A tryptophan on one helix of ribonuclease P protein component 2, from the Asgard group of archaea, is the landmark of this site, with a second tryptophan on a nearby strand. The binder is an antibody Fv.

Target sequence: MKAEKHRYIAFEIISKINEITEEKLLNTIWHQLYTLYGEHGTSKMGLWLMNFDPKNKKGILRCNLKELDKLRTALATITSFDRKKQPEVIFYIIGISGTIKTIKEKYFLEK

Starting binder: VH: QVQLQESGPGLVKPSETLSLTCTVSGGSIDDGSWTWIRQPPGKGLEWIGYIFFLELENYNPSLKSRVTISVDTSKSQFSLKLSSVTAADTAVYYCATSDENEDDGPPYFAVWGHGTTVTVSS VL: DIQMTQSPSSVSASVGDRVTITCRASQGIYNRLAWYQQKPGKAPKLLIYAAKHLESGVPSRFSGSGSGTDFTLTISSLQPEDFATYYCQQLKYPPPTFGQGTKVEIK

Folding the sequences together gives this model.
């Protein structure tokens, strides 16, 4: 059985929201993926939240390489949690890498 | 092929710190995530947490205040420290990895250690 | 946390029987589900990932199905080495949580 290649996406959420929980984050991302790509497209993502800091709003997502562009599009189109009309969040992609070593270096570029 | 082996004391006194080590062989500890999972006697499995080799930790919220996972790359080992233990922490402790193939395998736990029994008793 | 509920808790079966184990998630998890087999005194062994894909070396009598909230592990013809406890695990959200297990016993 062929192993899936993965990509790691380091991201920051730019928002005035005080704290974002992992559950709210992931529900929003999974919902956006489903909205854009349906159940079939969403099921192929291989999505996993490797790490997330709710206070600093930084994290690392993992997905299947073939689905990377879909994930990037989903993140770019999320403007709010809870389906609010007015924009309140922006997902800023800090870096993308195929290895955890490289993504950790990019993840810590700003202290 | 990656192989994992747990080691550490089998008996720990209440209120003390449980300390376990997992030795990684047949692969590089620098790659992937390194996981601890436990199983109380006669019960199901509980995920404790994992660490990316470079200090990125993710812990079960139920244990987060008491657990630390760390890596010693020079010994090819990762460790578990669980503080303030009680009888409820008596379990078989397994190490496992969620990254286990030539590329970046799926996040499922395909490689497990043999398990080590830890009893918390006076 | 996503709760995983398995059914039945145990099943008594004979060699050659078809065995079906179900797993229900407390919320939709798409295909982010794994099945494990555990024999007494041994570590769990991964059988199925992404709900339906067999891990390397797993016999074809094992199959998985389902998506969303309801998942099934099927053993088409039970063999003596299949008497074990089976666990499902969700991998949509941390913490990855396990079902309580289903024990398959010889009748």
């Amino acid at each position: 059985m062929k192993a899936e290649k993965h990509r790691y996406i380091a991201f920051e959420i730019i928002s005035k929201i005080n704290e974002i929980t992992e559950e709210k984050l992931l529900n929003t991302i999974w919902h956006q993926l489903y909205t854009l790509y349906g159940e079939h497209g969403t099921s192929k993502m291989g999505l996993w939240l490797m790490n997330f800091d709710p206070k600093n709003k930084k994290g690392i997502l993992r997905c299947n390489l073939k689905e990377l562009d879909k994930l990037r599009t989903a993140l770019a189109t999320i403007t709010s949690f809870d389906r609010k009309k007015q924009p309140e969040v922006i997902f800023y992609i800090i870096g993308i890498s195929g290895t955890i070593k490289t993504i950790k270096e990019k993840y810590f570029l700003e202290k | 092929q990656v192989q994992l082996q747990e080691s550490g004391p089998g008996l720990v006194k209440p209120s003390e710190t449980l300390s376990l080590t997992c030795t990684v062989s047949g692969g590089s500890i620098d790659d992937g995530s390194w996981t601890w999972i436990r199983q109380p006697p006669g019960k199901g499995l509980e995920w404790i947490g994992y660490i990316f080799f470079l200090e990125l930790e993710n812990y079960n919220p139920s244990l987060k205040s008491r657990v630390t996972i760390s890596v010693d790359t020079s010994k090819s080992q990762f460790s578990l420290k669980l503080s303030s233990v009680t009888a409820a922490d008596t379990a078989v402790y397994y190490c496992a990895t969620s990254d286990e193939n030539e590329d970046d395998g799926p996040p499922y736990f395909a490689v497990w250690g043999h398990g080590t029994t830890v009893t918390v008793s006076s | 946390d996503i709760q995983m509920t398995q059914s039945p808790s145990s099943v008594s079966a004979s060699v050659g029987d078809r065995v079906t184990i179900t797993c229900r998630a407390s919320q939709g998890i798409y295909n982010r589900l794994a099945w494990y087999q555990q024999k007494p005194g041994k570590a769990p062994k991964l059988l199925i990932y992404a709900a339906k894909h067999l891990e390397s070396g797993v016999p074809s009598r094992f199959s998985g199905s389902g998506s969303g909230t309801d998942f099934t592990l099927t053993i088409s013809s039970l063999q003596p080495e299949d008497f074990a406890t089976y666990y499902c695990q969700q991998l949509k959200y941390p913490p990855p949580t396990f079902g309580q297990g289903t024990k398959v016993e010889i009748k």

Every structure and outcome here reflects how a computer model sees the interface, and none comes from an experiment. Numbering runs sequentially along each chain rather than by an antibody scheme. Binder residues are marked heavy or light, and all others belong to the target. Each trial is compared with the parent sequence, the best design so far.

The first trial is light R32N, and the variant's predicted affinity for the target decreases. In the parent sequence, this CDR-L1 arginine lies against target W30 and G46 and hydrogen-bonds to the backbone of L47. The variant has no reliable pose. Asparagine is probably too short to do both jobs, so the arginine stays.

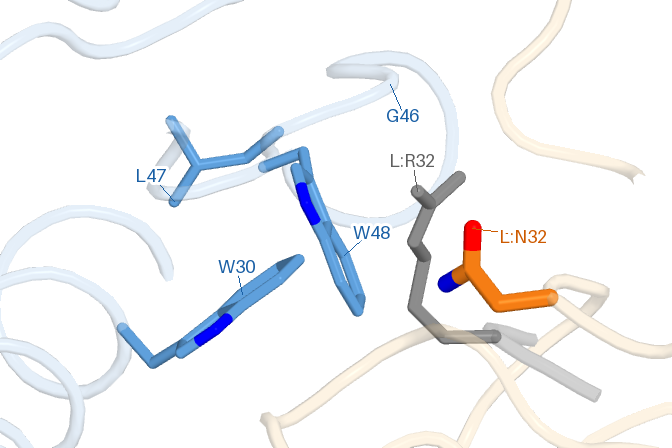
Light R32N near target W30, G46, L47 and W48, with the old side chain gray, the new one orange and target residues blue. Dashes in these pictures mark polar contacts in a single prediction; the text counts only contacts that most of the models share.

Heavy N58K makes predicted binding stronger. The CDR-H2 asparagine only grazes target E22, L49 and M50, whereas lysine forms a salt bridge with E22. Extra reach and a complementary charge plausibly explain the gain, and the mutation enters the parent sequence.

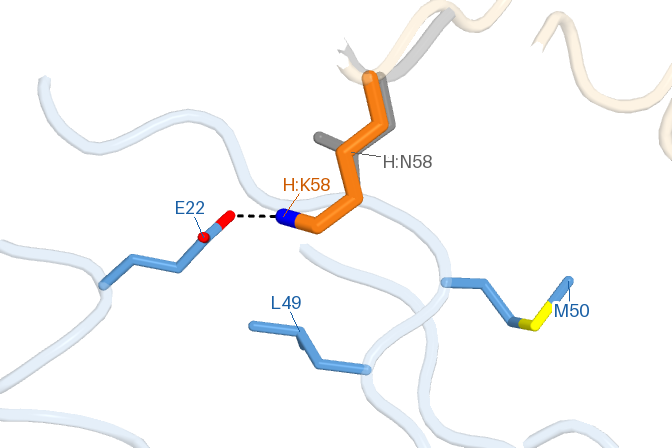
Heavy N58K beside target E22, L49 and M50.

For light R32H, the model predicts greatly impaired binding. The arginine again touches target W30 and bonds to the L47 backbone, while histidine yields no trustworthy pose and is dropped. Like asparagine, it can donate a hydrogen bond but lacks arginine's length and dependable positive charge, either of which may matter.

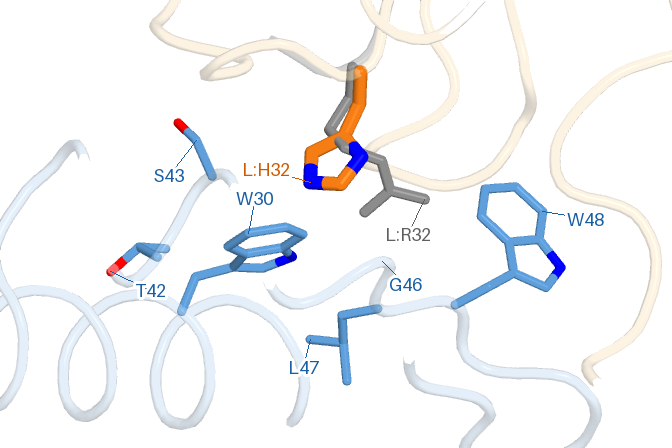
Light R32H, laid onto the earlier design's pose, near target W30, G46, L47 and W48.

The heavy K58I substitution reduces predicted affinity. The salt bridge with target E22 disappears, and isoleucine merely brushes E22, L49 and M50, much as asparagine did. Heavy F52 gains contact with N51, apparently without making up the loss. Lysine is kept.

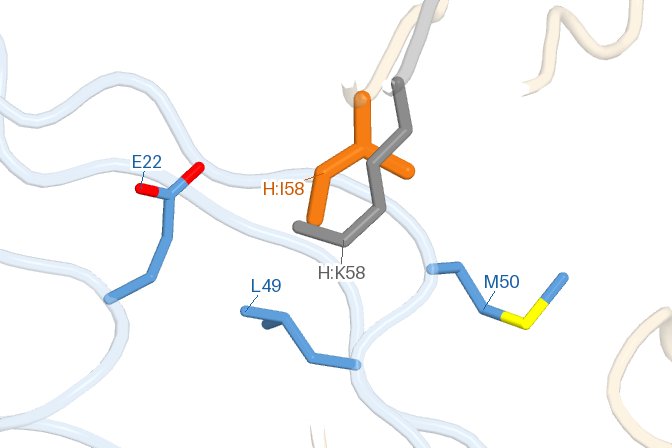
Heavy K58I beside target E22, L49 and M50.

As a result of heavy G32I, computed affinity decreases. This CDR-H1 glycine skims target I100, but the larger isoleucine finds no lasting contact. Across the interface, light K92 gains a hydrogen bond to N27, light Y93 trades W30 for E23, and light Y30 loses E39. The branched side chain may disturb the loop and how the antibody sits, so glycine remains.

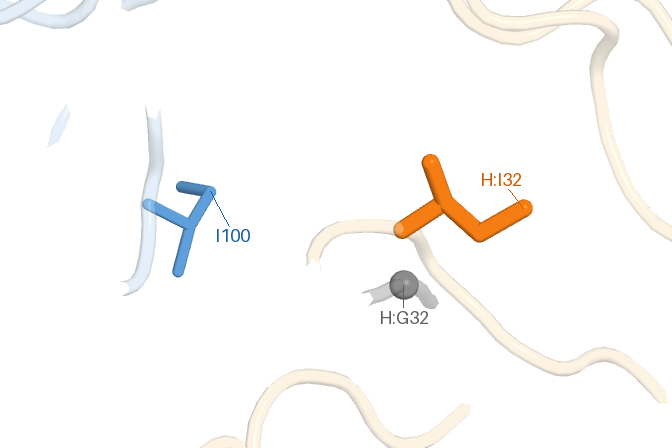
Heavy G32I near target I100.

Under heavy Y50F, modelled affinity moves sharply downward. The CDR-H2 tyrosine hydrogen-bonds to target W48 and the backbone of M50, and with phenylalanine the model cannot place the antibody confidently. Only a hydroxyl has been removed, which suggests that this group anchors the heavy chain to the strand. Tyrosine is retained.

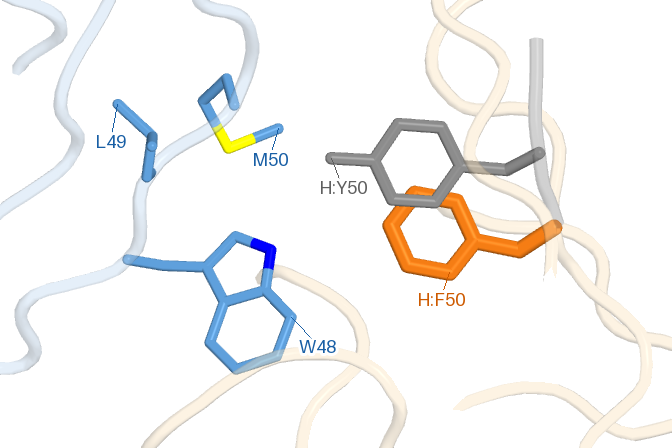
Heavy Y50F beside target W48, L49 and M50.

The next trial pairs heavy D103P with light K92F, and the variant's predicted affinity increases. In CDR-H3, an aspartate at the fringe of target A3 and K5 becomes a proline resting on M1. In CDR-L3, the lysine touches W30, while phenylalanine covers L26, N27 and W30, a largely nonpolar helical patch that should suit a ring.

The pose also shifts. Light K52 gains a salt bridge with E39 and light Y93 meets E23, while heavy F53 leaves K101 and light Y30 leaves E39 and T42. Neither mutation can be credited alone, and both are carried forward.

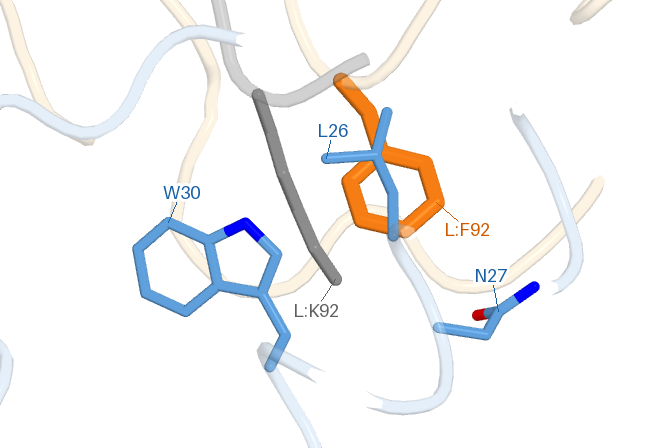
Light K92F against target L26, N27 and W30.

Together, light F92L and light Y93W make predicted binding weaker. Leucine keeps target W30 but gives up L26 and N27, which the new tryptophan takes over in addition to the tyrosine's contact with E23. Light R32 also loses its bond to the L47 backbone. Covering the same residues from a different position may not be equivalent, though the two effects cannot be separated. Neither is kept.

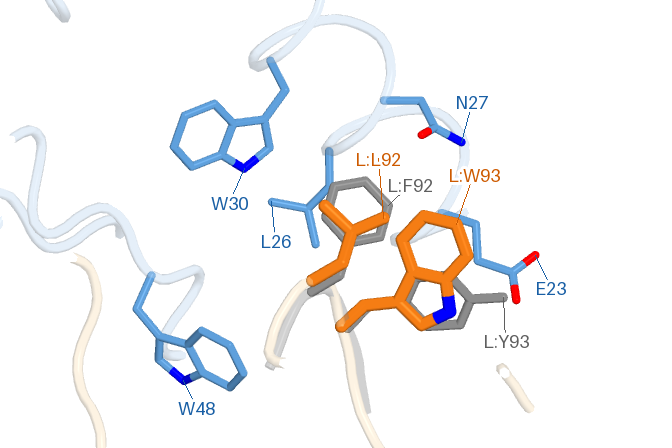
Light Y93W and light F92L near target E23, L26, N27, W30 and W48.

For heavy F52I, the model predicts essentially unaltered binding. Both side chains rest on target M50 from CDR-H2, suggesting that this contact needs nonpolar bulk more than an aromatic ring. The parent sequence keeps phenylalanine.

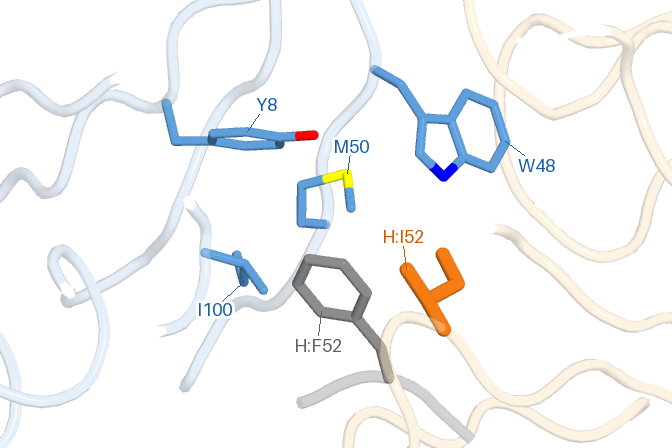
Heavy F52I near target Y8, W48, M50 and I100.

The heavy D104E substitution is roughly neutral for predicted affinity. The CDR-H3 aspartate touches target K44, while the longer glutamate has no consistent partner. That contact seems to contribute little, and the parent sequence is unchanged.

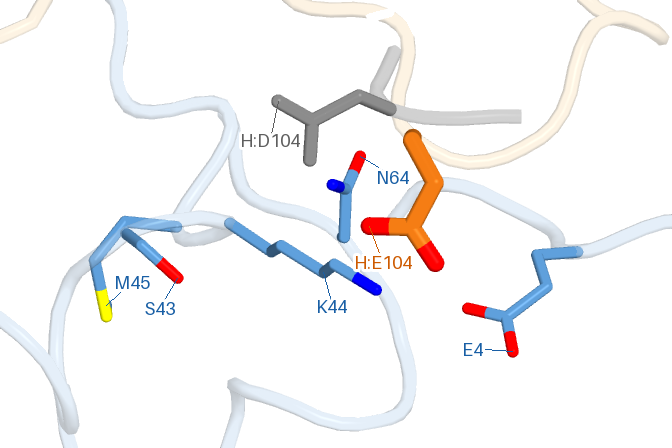
Heavy D104E near target E4, S43, K44, M45 and N64.

As a result of heavy P106Y combined with light Y30D, computed affinity falls steeply. The CDR-H3 proline only just reaches target R62, whereas the CDR-L1 tyrosine spreads over W30, H31 and Y34. No dependable pose emerges for the variant, which is discarded. Putting a small charged group against aromatic rings is a plausible cause, but this trial cannot apportion the loss.

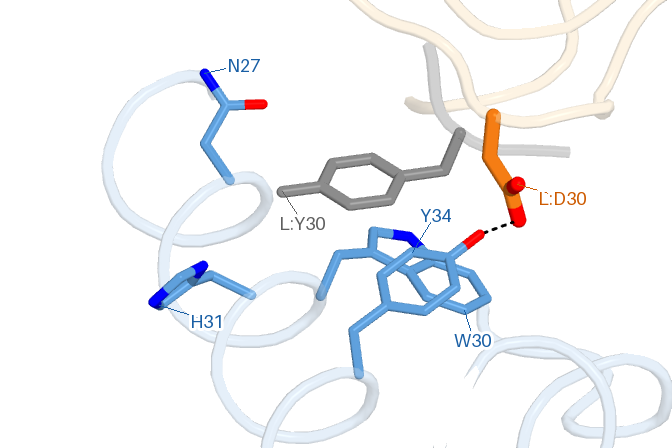
Light Y30D beside target N27, W30, H31 and Y34.

Under light P94L, modelled affinity moves upward. In the current pose, this CDR-L3 proline makes only glancing contact with target E22. Leucine reaches W48, and heavy K58 gains a hydrogen bond to N51. The broad indole of W48 is a natural partner for a nonpolar side chain, which may explain the improvement. Leucine joins the parent sequence.

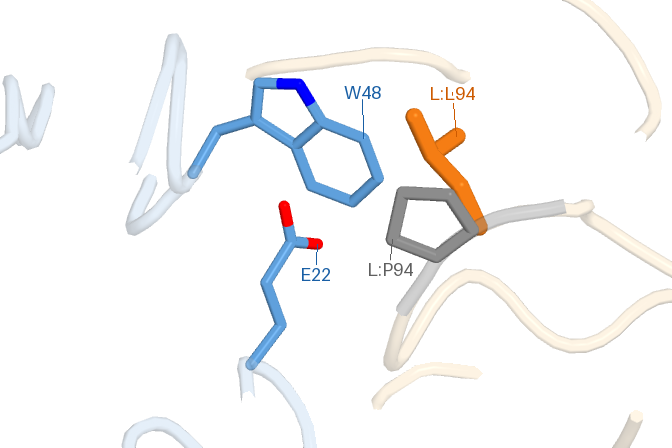
Light P94L near target E22 and W48.

The heavy P107M variant's predicted affinity increases. Proline and methionine both contact target W48 from CDR-H3, and heavy L56 now also meets M50. Flexible methionine may fit the ring more closely, although the contacts alone do not establish this. The mutation is carried forward.

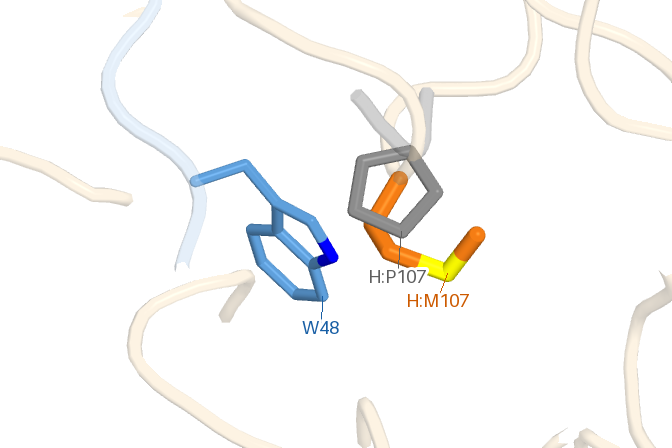
Heavy P107M against target W48.

Heavy E100G with light Y30K makes predicted binding much weaker. The CDR-H3 glutamate has no stable contact, and glycine scarcely reaches target A3 and E4. The light-chain tyrosine lies on W30, H31 and Y34 and bonds to the backbone of N27 and H31, but lysine retains only Y34. Light F92 also loses L26. The lost helix contacts are the likelier cause, though glycine could loosen CDR-H3. Both mutations are dropped.

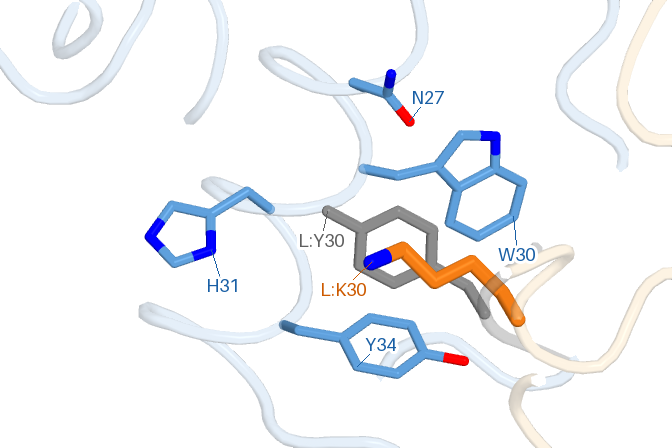
Light Y30K beside target N27, W30, H31 and Y34.

For heavy F52R, the model predicts impaired binding. Phenylalanine here touches target Y8, M50 and I100, while arginine keeps only M50, and heavy Y50 loses its hydrogen bond to W48. Since isoleucine was tolerated, the trouble is probably a long, charged side chain in a hydrophobic patch. Phenylalanine stays.

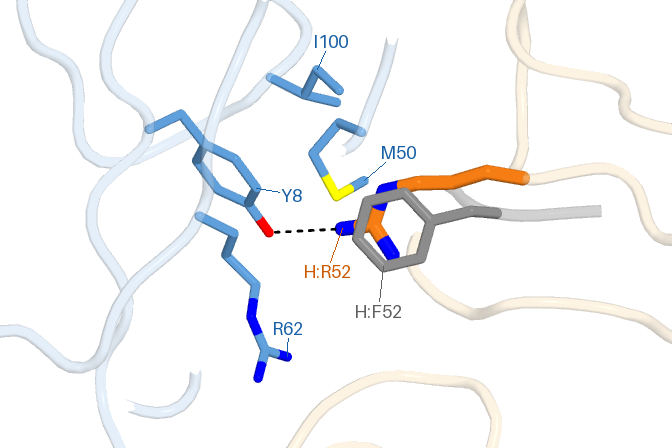
Heavy F52R near target Y8, M50, R62 and I100.

The heavy L54D substitution enhances predicted affinity. Neither side chain holds a contact with the target from this CDR-H2 position, and heavy F53 loses I100, so the contacts do not explain the result. Longer-range attraction to target K101 and K104 is one untested possibility. Aspartate enters the parent sequence.

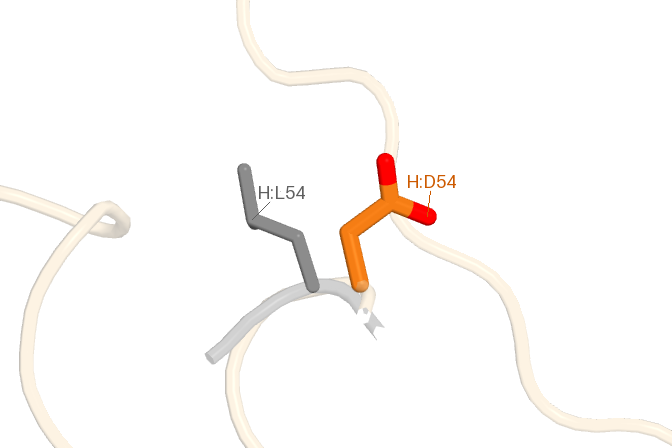
Heavy L54D, with no target residue close enough to be drawn.

With light Y30F, computed affinity holds. Phenylalanine gives up the hydrogen bonds to the backbone of target N27 and H31 but lies against N27, W30, H31 and Y34, and heavy P103 picks up E4. Here the ring appears to matter more than the hydroxyl, in contrast to heavy Y50. The parent sequence keeps tyrosine.

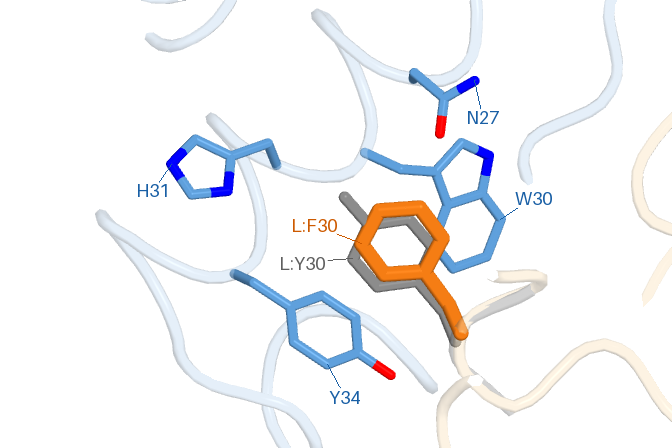
Light Y30F beside target N27, W30, H31 and Y34.

Under heavy P106Y alone, modelled affinity hardly moves. Proline now rests on target W48, and tyrosine keeps that contact while adding R62. Heavy D104 gains K44, and light N31 gains E39 and a backbone hydrogen bond to Y34, yet these bring no clear benefit and proline stays. The tolerance points to light Y30D as the cause of the earlier paired loss, although the parent sequence has changed since then.

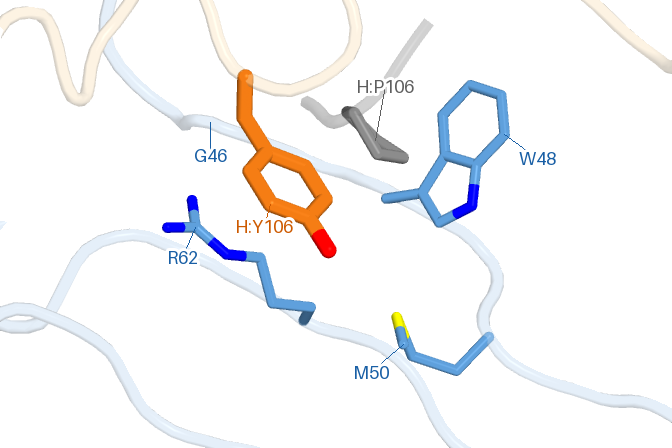
Heavy P106Y, with the old binder laid onto the new pose, near target G46, W48, M50 and R62.

The best design overall carries heavy L54D, N58K, D103P and P107M with light K92F and P94L. It is predicted to bind far better than the starting design, with a confidently modelled interface.

Final binder: VH: QVQLQESGPGLVKPSETLSLTCTVSGGSIDDGSWTWIRQPPGKGLEWIGYIFFDELEKYNPSLKSRVTISVDTSKSQFSLKLSSVTAADTAVYYCATSDENEPDGPMYFAVWGHGTTVTVSS VL: DIQMTQSPSSVSASVGDRVTITCRASQGIYNRLAWYQQKPGKAPKLLIYAAKHLESGVPSRFSGSGSGTDFTLTISSLQPEDFATYYCQQLFYLPPTFGQGTKVEIK

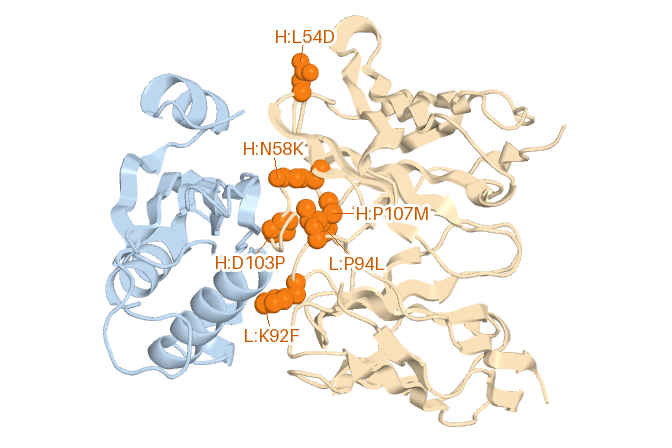
The whole final complex, with the target pale blue, the binder pale orange and side chains that differ from the start as orange spheres.

The predictions favor a binder that covers both target tryptophans. Around W30, they favor an aromatic ring at light 30 and arginine at light 32. Light F92 and Y93 cover the helix from E23 to W30, though neither was tested alone. Around W48, they favor the hydroxyl of heavy Y50 and nonpolar side chains such as leucine at light 94 and methionine at heavy 107.

The patch at target M50 and I100 suits a hydrophobic residue at heavy 52. Nearby, the predictions prefer lysine at heavy 58, which first pairs with E22 and finally bonds to N51, and aspartate at heavy 54, for unclear reasons. Heavy E55 and E102 form salt bridges with target K104 and R62 in the final model, but neither was varied.

The changes to avoid, on these predictions, are shortening light R32, removing the heavy Y50 hydroxyl, placing isoleucine at heavy 32 or 58, and putting a charged residue at heavy 52 or, probably, light 30.